The target is an acyl carrier protein family protein from an unclassified Burkholderia.

Target sequence: MENGIAEKNAFVAKVIGILEHIMAHKELDIHIEPDTPLFDSRILDSVTFVEFITALEVELDVSVPDQKMSTQFFATPAHIGEHFGN

Starting minibinder sequence: SLSKKEIIKIIKIILRILKRSVPRGDPELEMEIEELIKEFKEEEDSLSEEGINKFIQKIIDMIDKFKDEVDELYKEDLKKIAKYLKELQ

Predicted structure:
């Protein structure tokens, strides 16, 4: 099992799982990949962004700082992994 | 069913998202968001369930007050957030 790369990939996979869970509750069967553009594809909007940030902080124990509480840091699951994953 | 602590966290996240998302050309709305953030910080440890619902209603009332005064691009986002907040009550 690889060190930092495997841990980052696991984090990104959890991010994708949260996003797919949110979409499934909206009855949308969407496949999400690490490079999926989350806002352009309407996966994230004003409400799902709230739901996602909440899940990110509760389930993954991530603390999102105020300066990163904006859409530009959440463009793709891989992007989220780079900014918030370890 | 969401716990009291989970609802408090959601309120904090909504306020921070509103603060970052509202266009800078609406200083009255920006001020109201900042005042709500400050008030919530001071009270969160002592809020009852009824106090939380009252605070949720303050955010909803603020959104209703300003939704027609903001750019059309943000109006729908504010409406969606207000609807989501109503569902938390």
């Amino acid at each position: 099992m690889e060190n930092g790369i495997a841990e980052k990939n696991a984090f990104v996979a959890k991010v994708i799982g949260i996003l797919e869970h949110i979409m499934a509750h909206k009855e949308l069967d969407i496949h999400i990949e690490p490079d999926t553009p989350l806002f352009d594809s309407r996966i994230l909007d004003s409400v799902t962004f709230v739901e996602f940030i909440t899940a990110l902080e509760v389930e993954l124990d991530v603390s999102v700082p105020d300066q990163k509480m904006s859409t530009q840091f959440f463009a793709t699951p891989a992007h989220i992994g780079e900014h918030f994953g370890n | 069913s969401l716990s009291k602590k989970e609802i408090i966290k959601i309120i904090k996240i909504i306020l921070r998202i509103l603060k970052r998302s509202v266009p800078r050309g609406d200083p009255e709305l920006e001020m109201e968001i900042e005042e709500l953030i400050k008030e919530f910080k001071e009270e969160e440890d002592s809020l009852s369930e009824e106090g939380i619902n009252k605070f949720i209603q303050k955010i909803i009332d603020m959104i209703d007050k300003f939704k027609d005064e903001v750019d059309e691009l943000y109006k729908e986002d504010l409406k969606k957030i207000a609807k989501y907040l109503k569902e938390l009550q």

All structures and effects on binding described here are computed predictions, not laboratory measurements.

## Design 1

Where does threonine in place of the binder's Ile13 land relative to the starting design? Far above it in predicted binding, so it is carried forward. Ile13, in the first helix, lies against the target's Val50, Ile53 and Thr54. Threonine still touches Val50 and Ile53 and hydrogen bonds to Thr54. Its methyl and hydroxyl groups seem well matched to this partly greasy, partly polar spot.

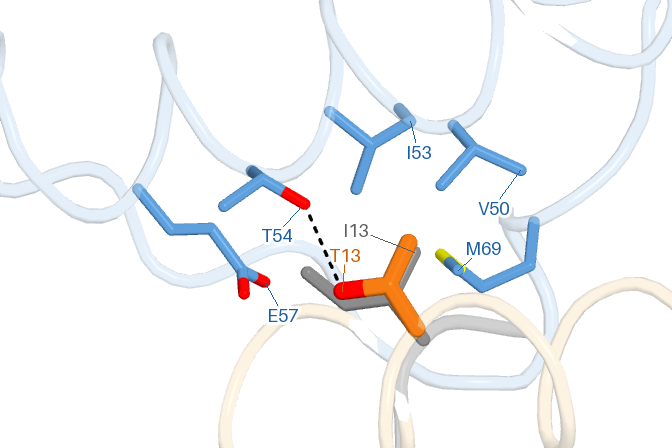
Threonine (orange) in place of Ile13 (gray), with target residues Val50, Ile53 and Thr54 among those in blue. Throughout, dashed lines are the polar contacts of just the one model drawn; the description keeps to bonds found in a majority of the models.

## Design 2

Does glutamate in place of the binder's Arg16 undermine the best design so far? Yes, predicted binding falls sharply. Arg16 forms salt bridges with the target's Glu57 and Asp66, hydrogen bonds to the Val64 backbone and rests against Met69. With glutamate, no reliable complex emerges, probably in part because its negative charge repels those acidic residues.

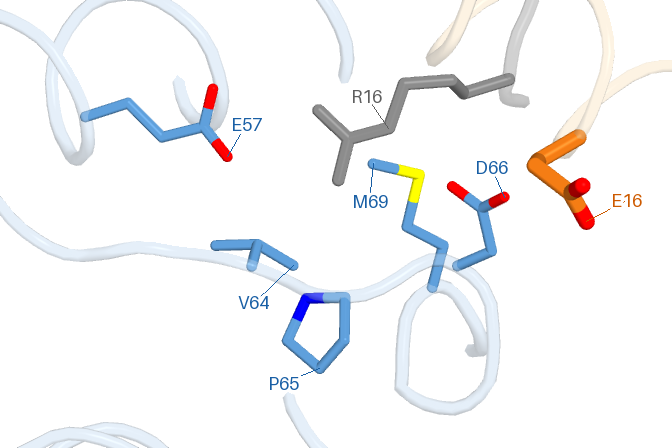
Glutamate in place of Arg16, with the target's Glu57, Val64, Asp66 and Met69.

## Design 3

Leucine in place of the binder's Ile14 and histidine in place of Arg16: keep or toss? Toss; modelled binding is much worse. Leucine preserves the contact with the target's Val50, but histidine trades arginine's network for a hydrogen bond to Asp66. The binder's Thr13 also loses its hydrogen bond. Histidine's shorter reach is a plausible cause, though the mutations are not separated.

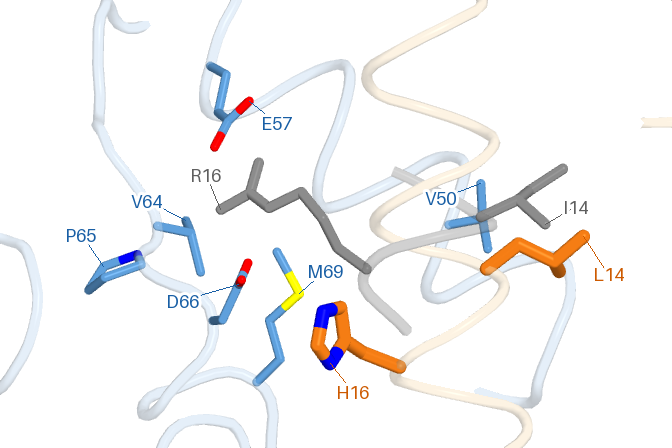
Leucine in place of Ile14 and histidine in place of Arg16, with the target's Val50, Glu57 and Asp66.

## Design 4

Does lysine in place of the binder's Arg16 reduce affinity? Yes, predicted affinity decreases. Lysine keeps the target's Glu57 and Met69 as partners but loses Asp66 and the Val64 backbone. Positive charge alone seems insufficient: arginine's broad guanidinium group can span partners that lysine's single amine cannot.

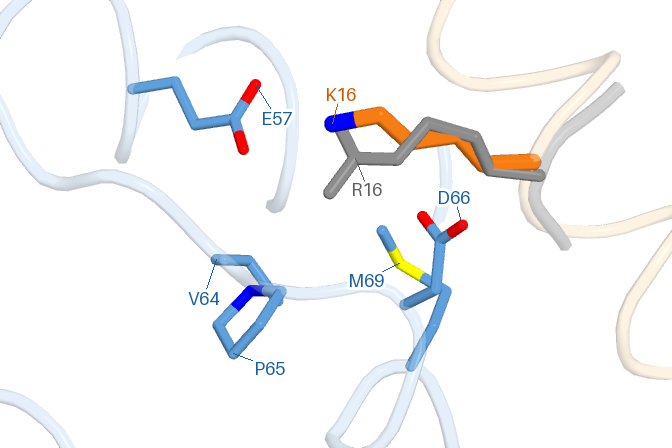
Lysine in place of Arg16, with the target's Glu57, Val64, Asp66 and Met69.

## Design 5

Do serine in place of the binder's Lys9 and arginine in place of Ile14 improve binding? No, it is predicted to be far weaker. Lys9 pairs with the target's Glu57 and touches Thr54 and Val58, while Ile14 meets Val50. The variant has no dependable placement. Removing a salt bridge or setting a charge beside a valine could each be responsible.

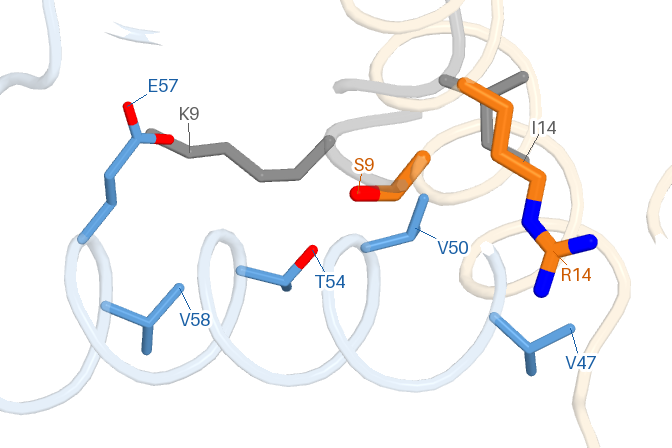
Serine in place of Lys9 and arginine in place of Ile14, with the target's Val50, Glu57 and Val58.

## Design 6

Where do tyrosine in place of the binder's Thr13 and methionine in place of Ile17 land relative to the best design so far? Below it in predicted binding. Tyrosine reaches the target's Ile53 and Met69 but gives up the Thr54 hydrogen bond. Methionine only grazes Ser46 and Val50, whereas isoleucine sits against Phe49, Val50 and Met69. The binder's Arg16 also loses Glu57 and Val64, perhaps crowded by the tyrosine ring.

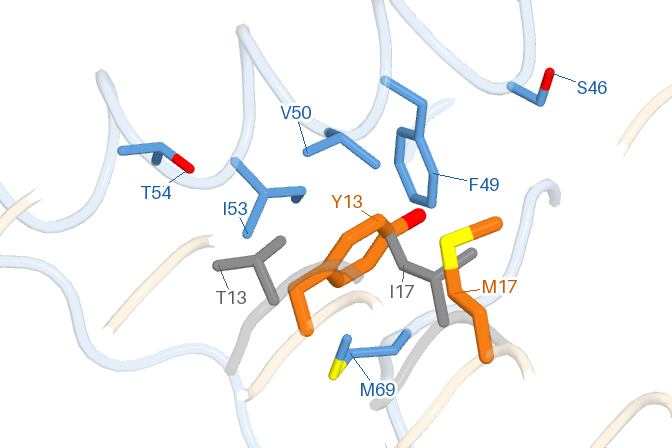
Tyrosine in place of Thr13 and methionine in place of Ile17, with the target's Phe49, Val50, Ile53 and Thr54.

## Design 7

Do tyrosine in place of the binder's Arg16 and isoleucine in place of Tyr84 undermine binding? Yes, severely, according to the prediction. No convincing complex forms. Tyrosine cannot supply arginine's salt bridges, and the fourth helix loses the ring that lies against the target's Val47 and Glu51. Either loss could matter.

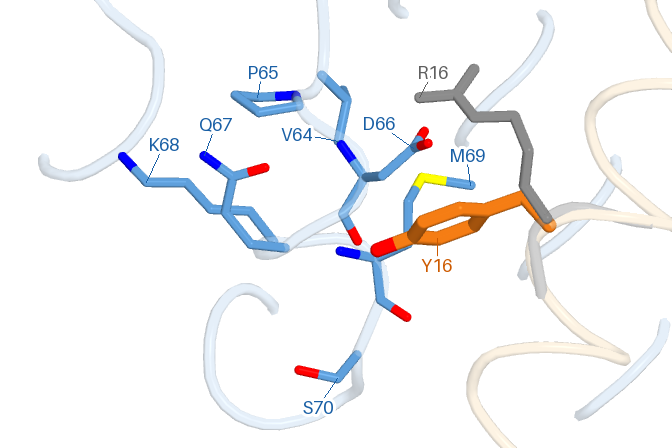
Tyrosine in place of Arg16, overlaid on the earlier design's pose, with the target's Val64, Asp66 and Met69.

## Design 8

Valine in place of the binder's Ile17 and alanine in place of Lys80: keep or toss? Keep; predicted binding improves, and both go forward. Valine holds on to the target's Phe49 and Val50 but loses Met69. Alanine gives up lysine's salt bridge with the target's Asp45 and merely brushes Ser46 and Val47. These contacts do not explain the gain, and neither mutation can take the credit alone.

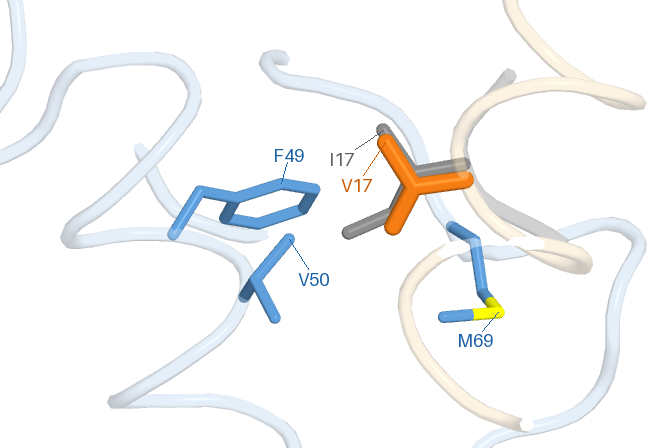
Valine in place of Ile17, with the target's Phe49, Val50 and Met69.

## Design 9

Do valine in place of the binder's Ile81 and arginine in place of Tyr84 reduce affinity? Yes, computed affinity drops steeply. The original residues touch the target's Ser46, Val47 and Glu51, and the variant cannot be placed with confidence. Arginine could in principle pair with Glu51, but the fourth helix may need the nonpolar surface that both mutations reduce.

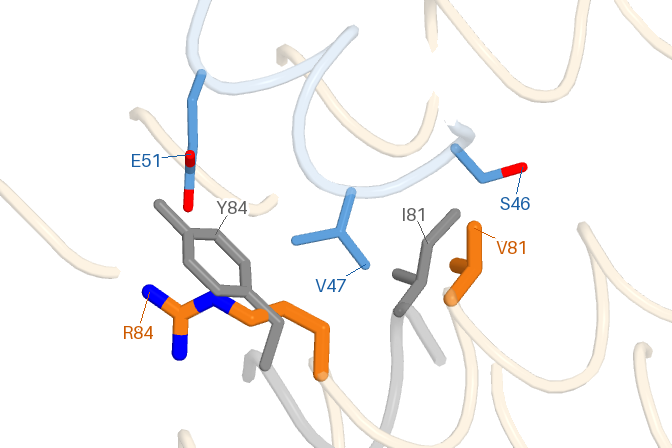
Valine in place of Ile81 and arginine in place of Tyr84, with the target's Ser46, Val47 and Glu51.

## Design 10

Does leucine in place of the binder's Arg16 strengthen binding? No, the predicted result is far worse. Leucine touches the target's Asp66 and Met69, but its side chain can form neither salt bridges nor hydrogen bonds. The binder's Thr13 also loses its bond to Thr54. New hydrogen bonds from the binder's Arg20 and Asp77 apparently fail to compensate.

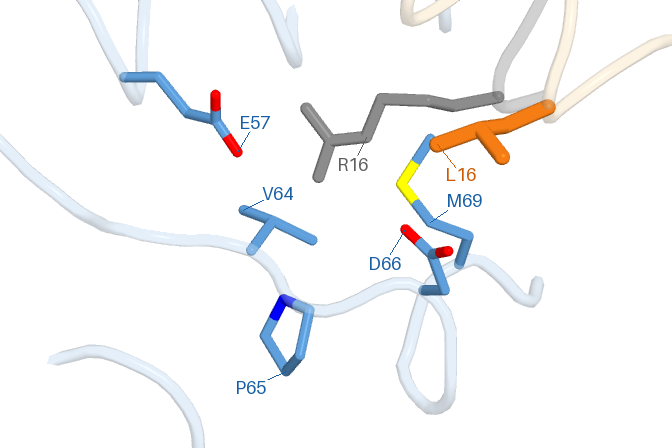
Leucine in place of Arg16, with the target's Glu57, Val64, Asp66 and Met69.

## Design 11

Where do proline in place of the binder's Lys4 and phenylalanine in place of Val17 land relative to the best design so far? Above it in modelled binding, so both are retained. Position 4 makes no lasting target contact before or after. Phenylalanine keeps the target's Phe49 and Val50 and extends to Ser46. The ring may cover this largely hydrophobic patch more fully, though proline could contribute indirectly.

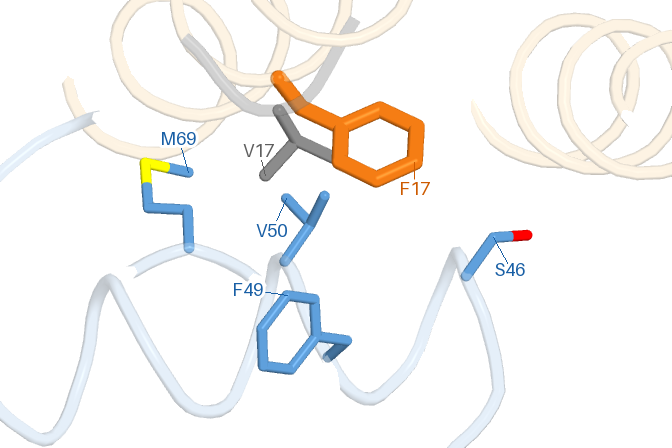
Phenylalanine in place of Val17, with the target's Ser46, Phe49 and Val50.

## Design 12

Does lysine in place of the binder's Thr13 undermine the best design so far? Yes, predicted binding is much weaker. The variant has no trustworthy bound arrangement. A long, charged side chain probably fits poorly where threonine nestles against the target's Val50 and Ile53 and bonds to Thr54.

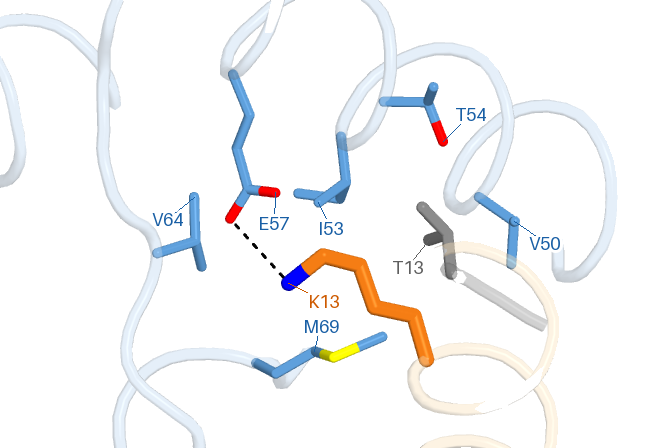
Lysine in place of Thr13, with the target's Val50, Ile53 and Thr54.

## Design 13

Threonine in place of the binder's Lys9: keep or toss? Toss; expected binding worsens. Lysine here touches only the target's Val58, while threonine touches Thr54 as well, so the contacts do not account for the decline. Losing a positive charge near the target's Glu57 is one possibility.

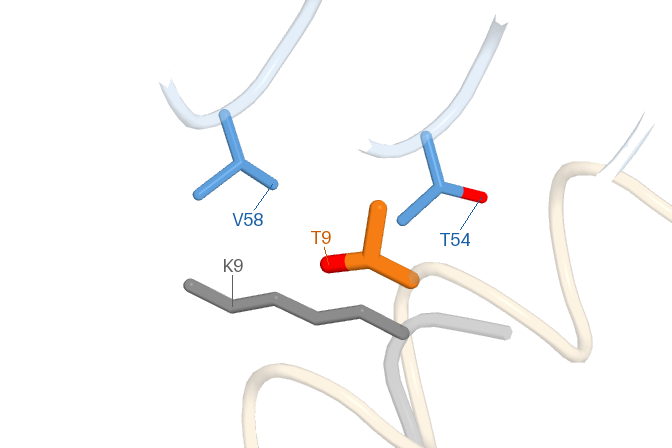
Threonine in place of Lys9, with the target's Thr54 and Val58.

## Design 14

Does asparagine in place of the binder's Arg16 reduce affinity? Yes, predicted affinity falls a long way, and no reliable complex emerges. Asparagine can donate hydrogen bonds, but it is neutral and probably too short to link the target's Glu57, Asp66 and Val64 backbone.

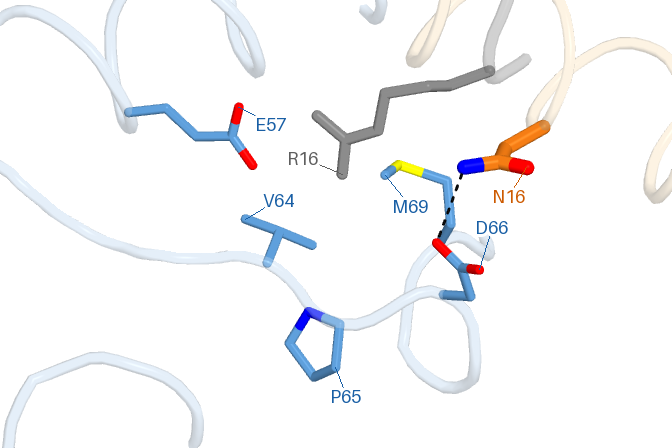
Asparagine in place of Arg16, with the target's Glu57, Val64 and Asp66.

## Design 15

Do isoleucine in place of the binder's Phe17 and lysine in place of Ala80 improve binding? No, restoring these starting residues is predicted to weaken it. Isoleucine keeps the target's Phe49 and Val50 and exchanges Ser46 for Met69. Lysine, like alanine, only skims Ser46 and Val47, without regaining the Asp45 salt bridge. This fits a preference for the ring at position 17, but does not isolate it.

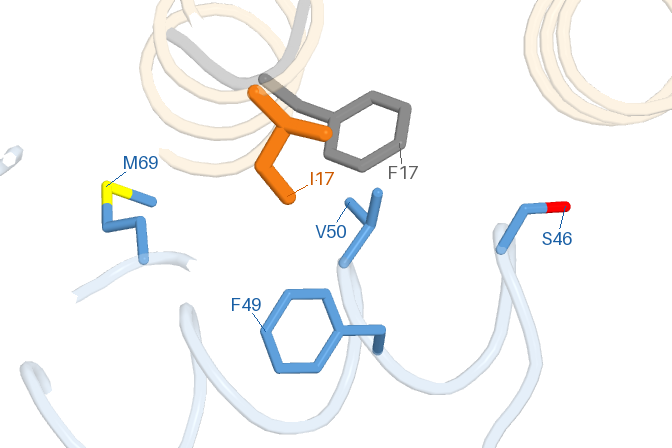
Isoleucine in place of Phe17, with the target's Ser46, Phe49, Val50 and Met69.

## Design 16

Where do glutamate in place of the binder's Thr13 and isoleucine in place of Ala80 land relative to the best design so far? Far below it in predicted binding, with no dependable placement. Glutamate would bring a charge against the target's Val50 and Ile53, and isoleucine would add bulk near Ser46 and Val47. Lysine's result at position 13 makes glutamate a suspect, but both mutations may contribute.

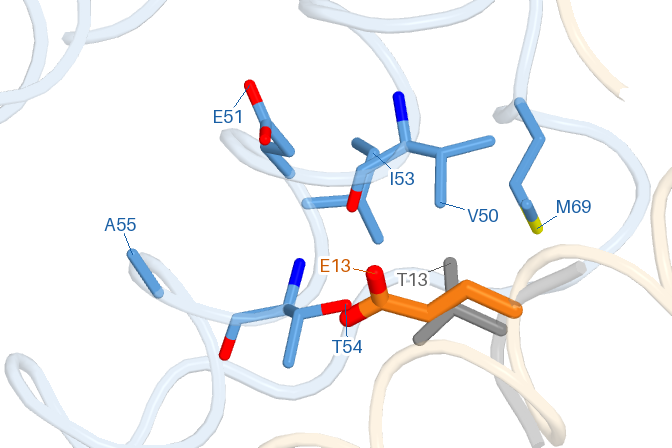
Glutamate in place of Thr13, overlaid on the earlier design's pose, with the target's Val50, Ile53 and Thr54.

## Design 17

Does serine in place of the binder's Asp77 undermine binding? Yes, modelled binding declines. Aspartate, in the fourth helix, rests against the target's Ser46, and serine hydrogen bonds to that same residue. The contacts leave the decline unexplained, and show that an added hydrogen bond need not improve a design.

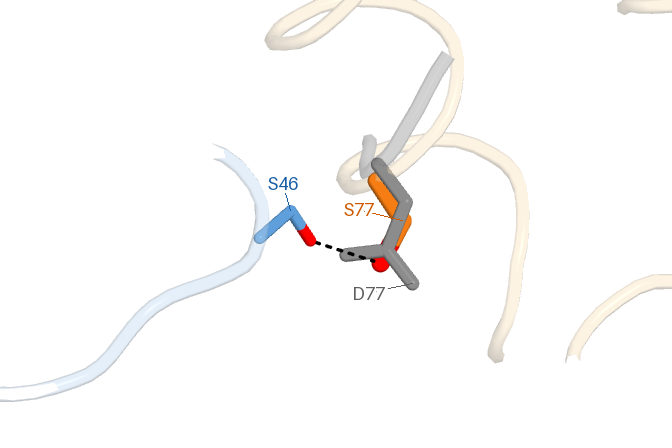
Serine in place of Asp77, with the target's Ser46.

## Design 18

Leucine in place of the binder's Arg16, now alongside Phe17: keep or toss? Toss; predicted binding is again far worse. Of arginine's target partners, leucine retains only Met69. The binder's Phe17 also loses Val50, and Tyr84 loses a hydrogen bond to the target's Glu51, suggesting that arginine helps seat both helices.

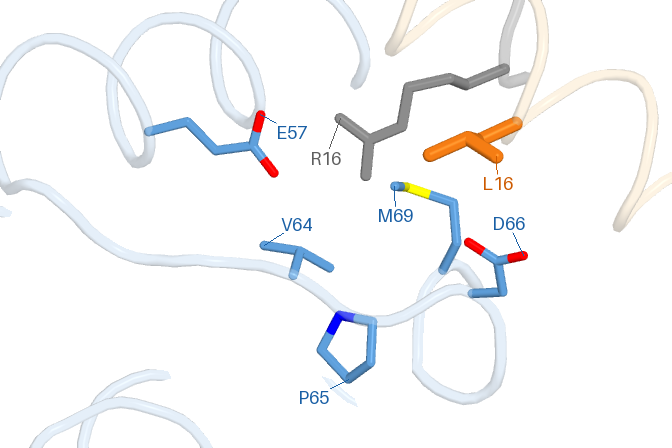
Leucine in place of Arg16, with the target's Glu57, Val64, Asp66 and Met69.

## Design 19

Does valine in place of the binder's Arg20 reduce affinity? No, predicted affinity increases, and the mutation is kept. Arginine touches the target's Gln67 and Met69 and hydrogen bonds to the Met69 backbone, whereas valine simply sits against Asp66. The contacts offer no clear reason for the gain, though a compact side chain has less freedom to lose on binding.

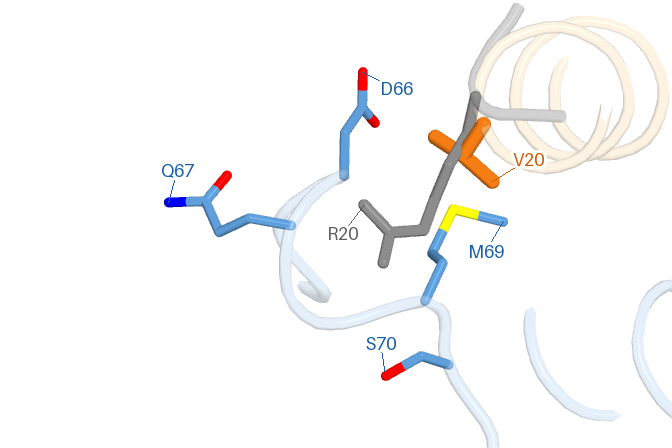
Valine in place of Arg20, with the target's Asp66, Gln67 and Met69.

## What the target wants

Design 19 is the best overall, with a confidently modelled interface and far better predicted binding than the start. It carries Pro4, Thr13, Phe17, Val20 and Ala80.

Final sequence: SLSPKEIIKIIKTILRFLKVSVPRGDPELEMEIEELIKEFKEEEDSLSEEGINKFIQKIIDMIDKFKDEVDELYKEDLKAIAKYLKELQ

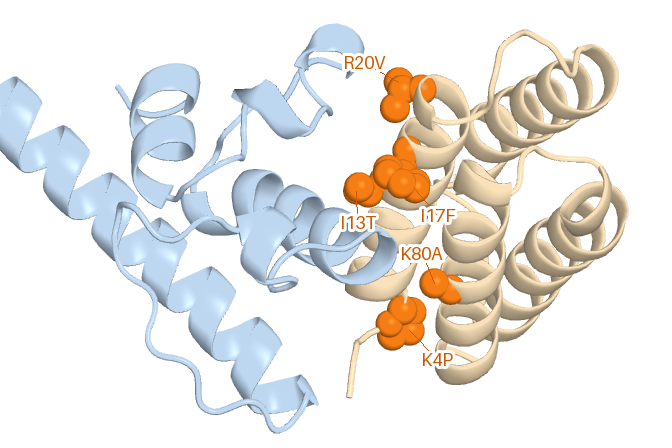
The final complex, with the target pale blue, the binder pale orange and the side chains that differ from the start as orange spheres.

The predictions favor a binder anchored by positions 13 and 16 of its first helix. Position 16 needs arginine, linking the target's Glu57, Asp66 and Val64 backbone; every replacement tried fares worse, even lysine. Position 13 suits a small side chain that can both touch Val50 and Ile53 and hydrogen bond to Thr54, as threonine does.

Around these anchors, the predictions favor hydrophobic cover from the binder's Ile14 and Phe17 over the target's Val50 and Phe49, and from Ile81 and Tyr84 over Val47, with Tyr84 also bonding to Glu51. Alanine serves at position 80. The evidence for these choices comes only from paired mutations. Single mutations support lysine over threonine at binder position 9, aspartate over serine at 77, and valine over arginine at 20.

The predictions argue against replacing the binder's Arg16, putting bulk or charge at position 13, or judging a mutation only by the contacts it adds.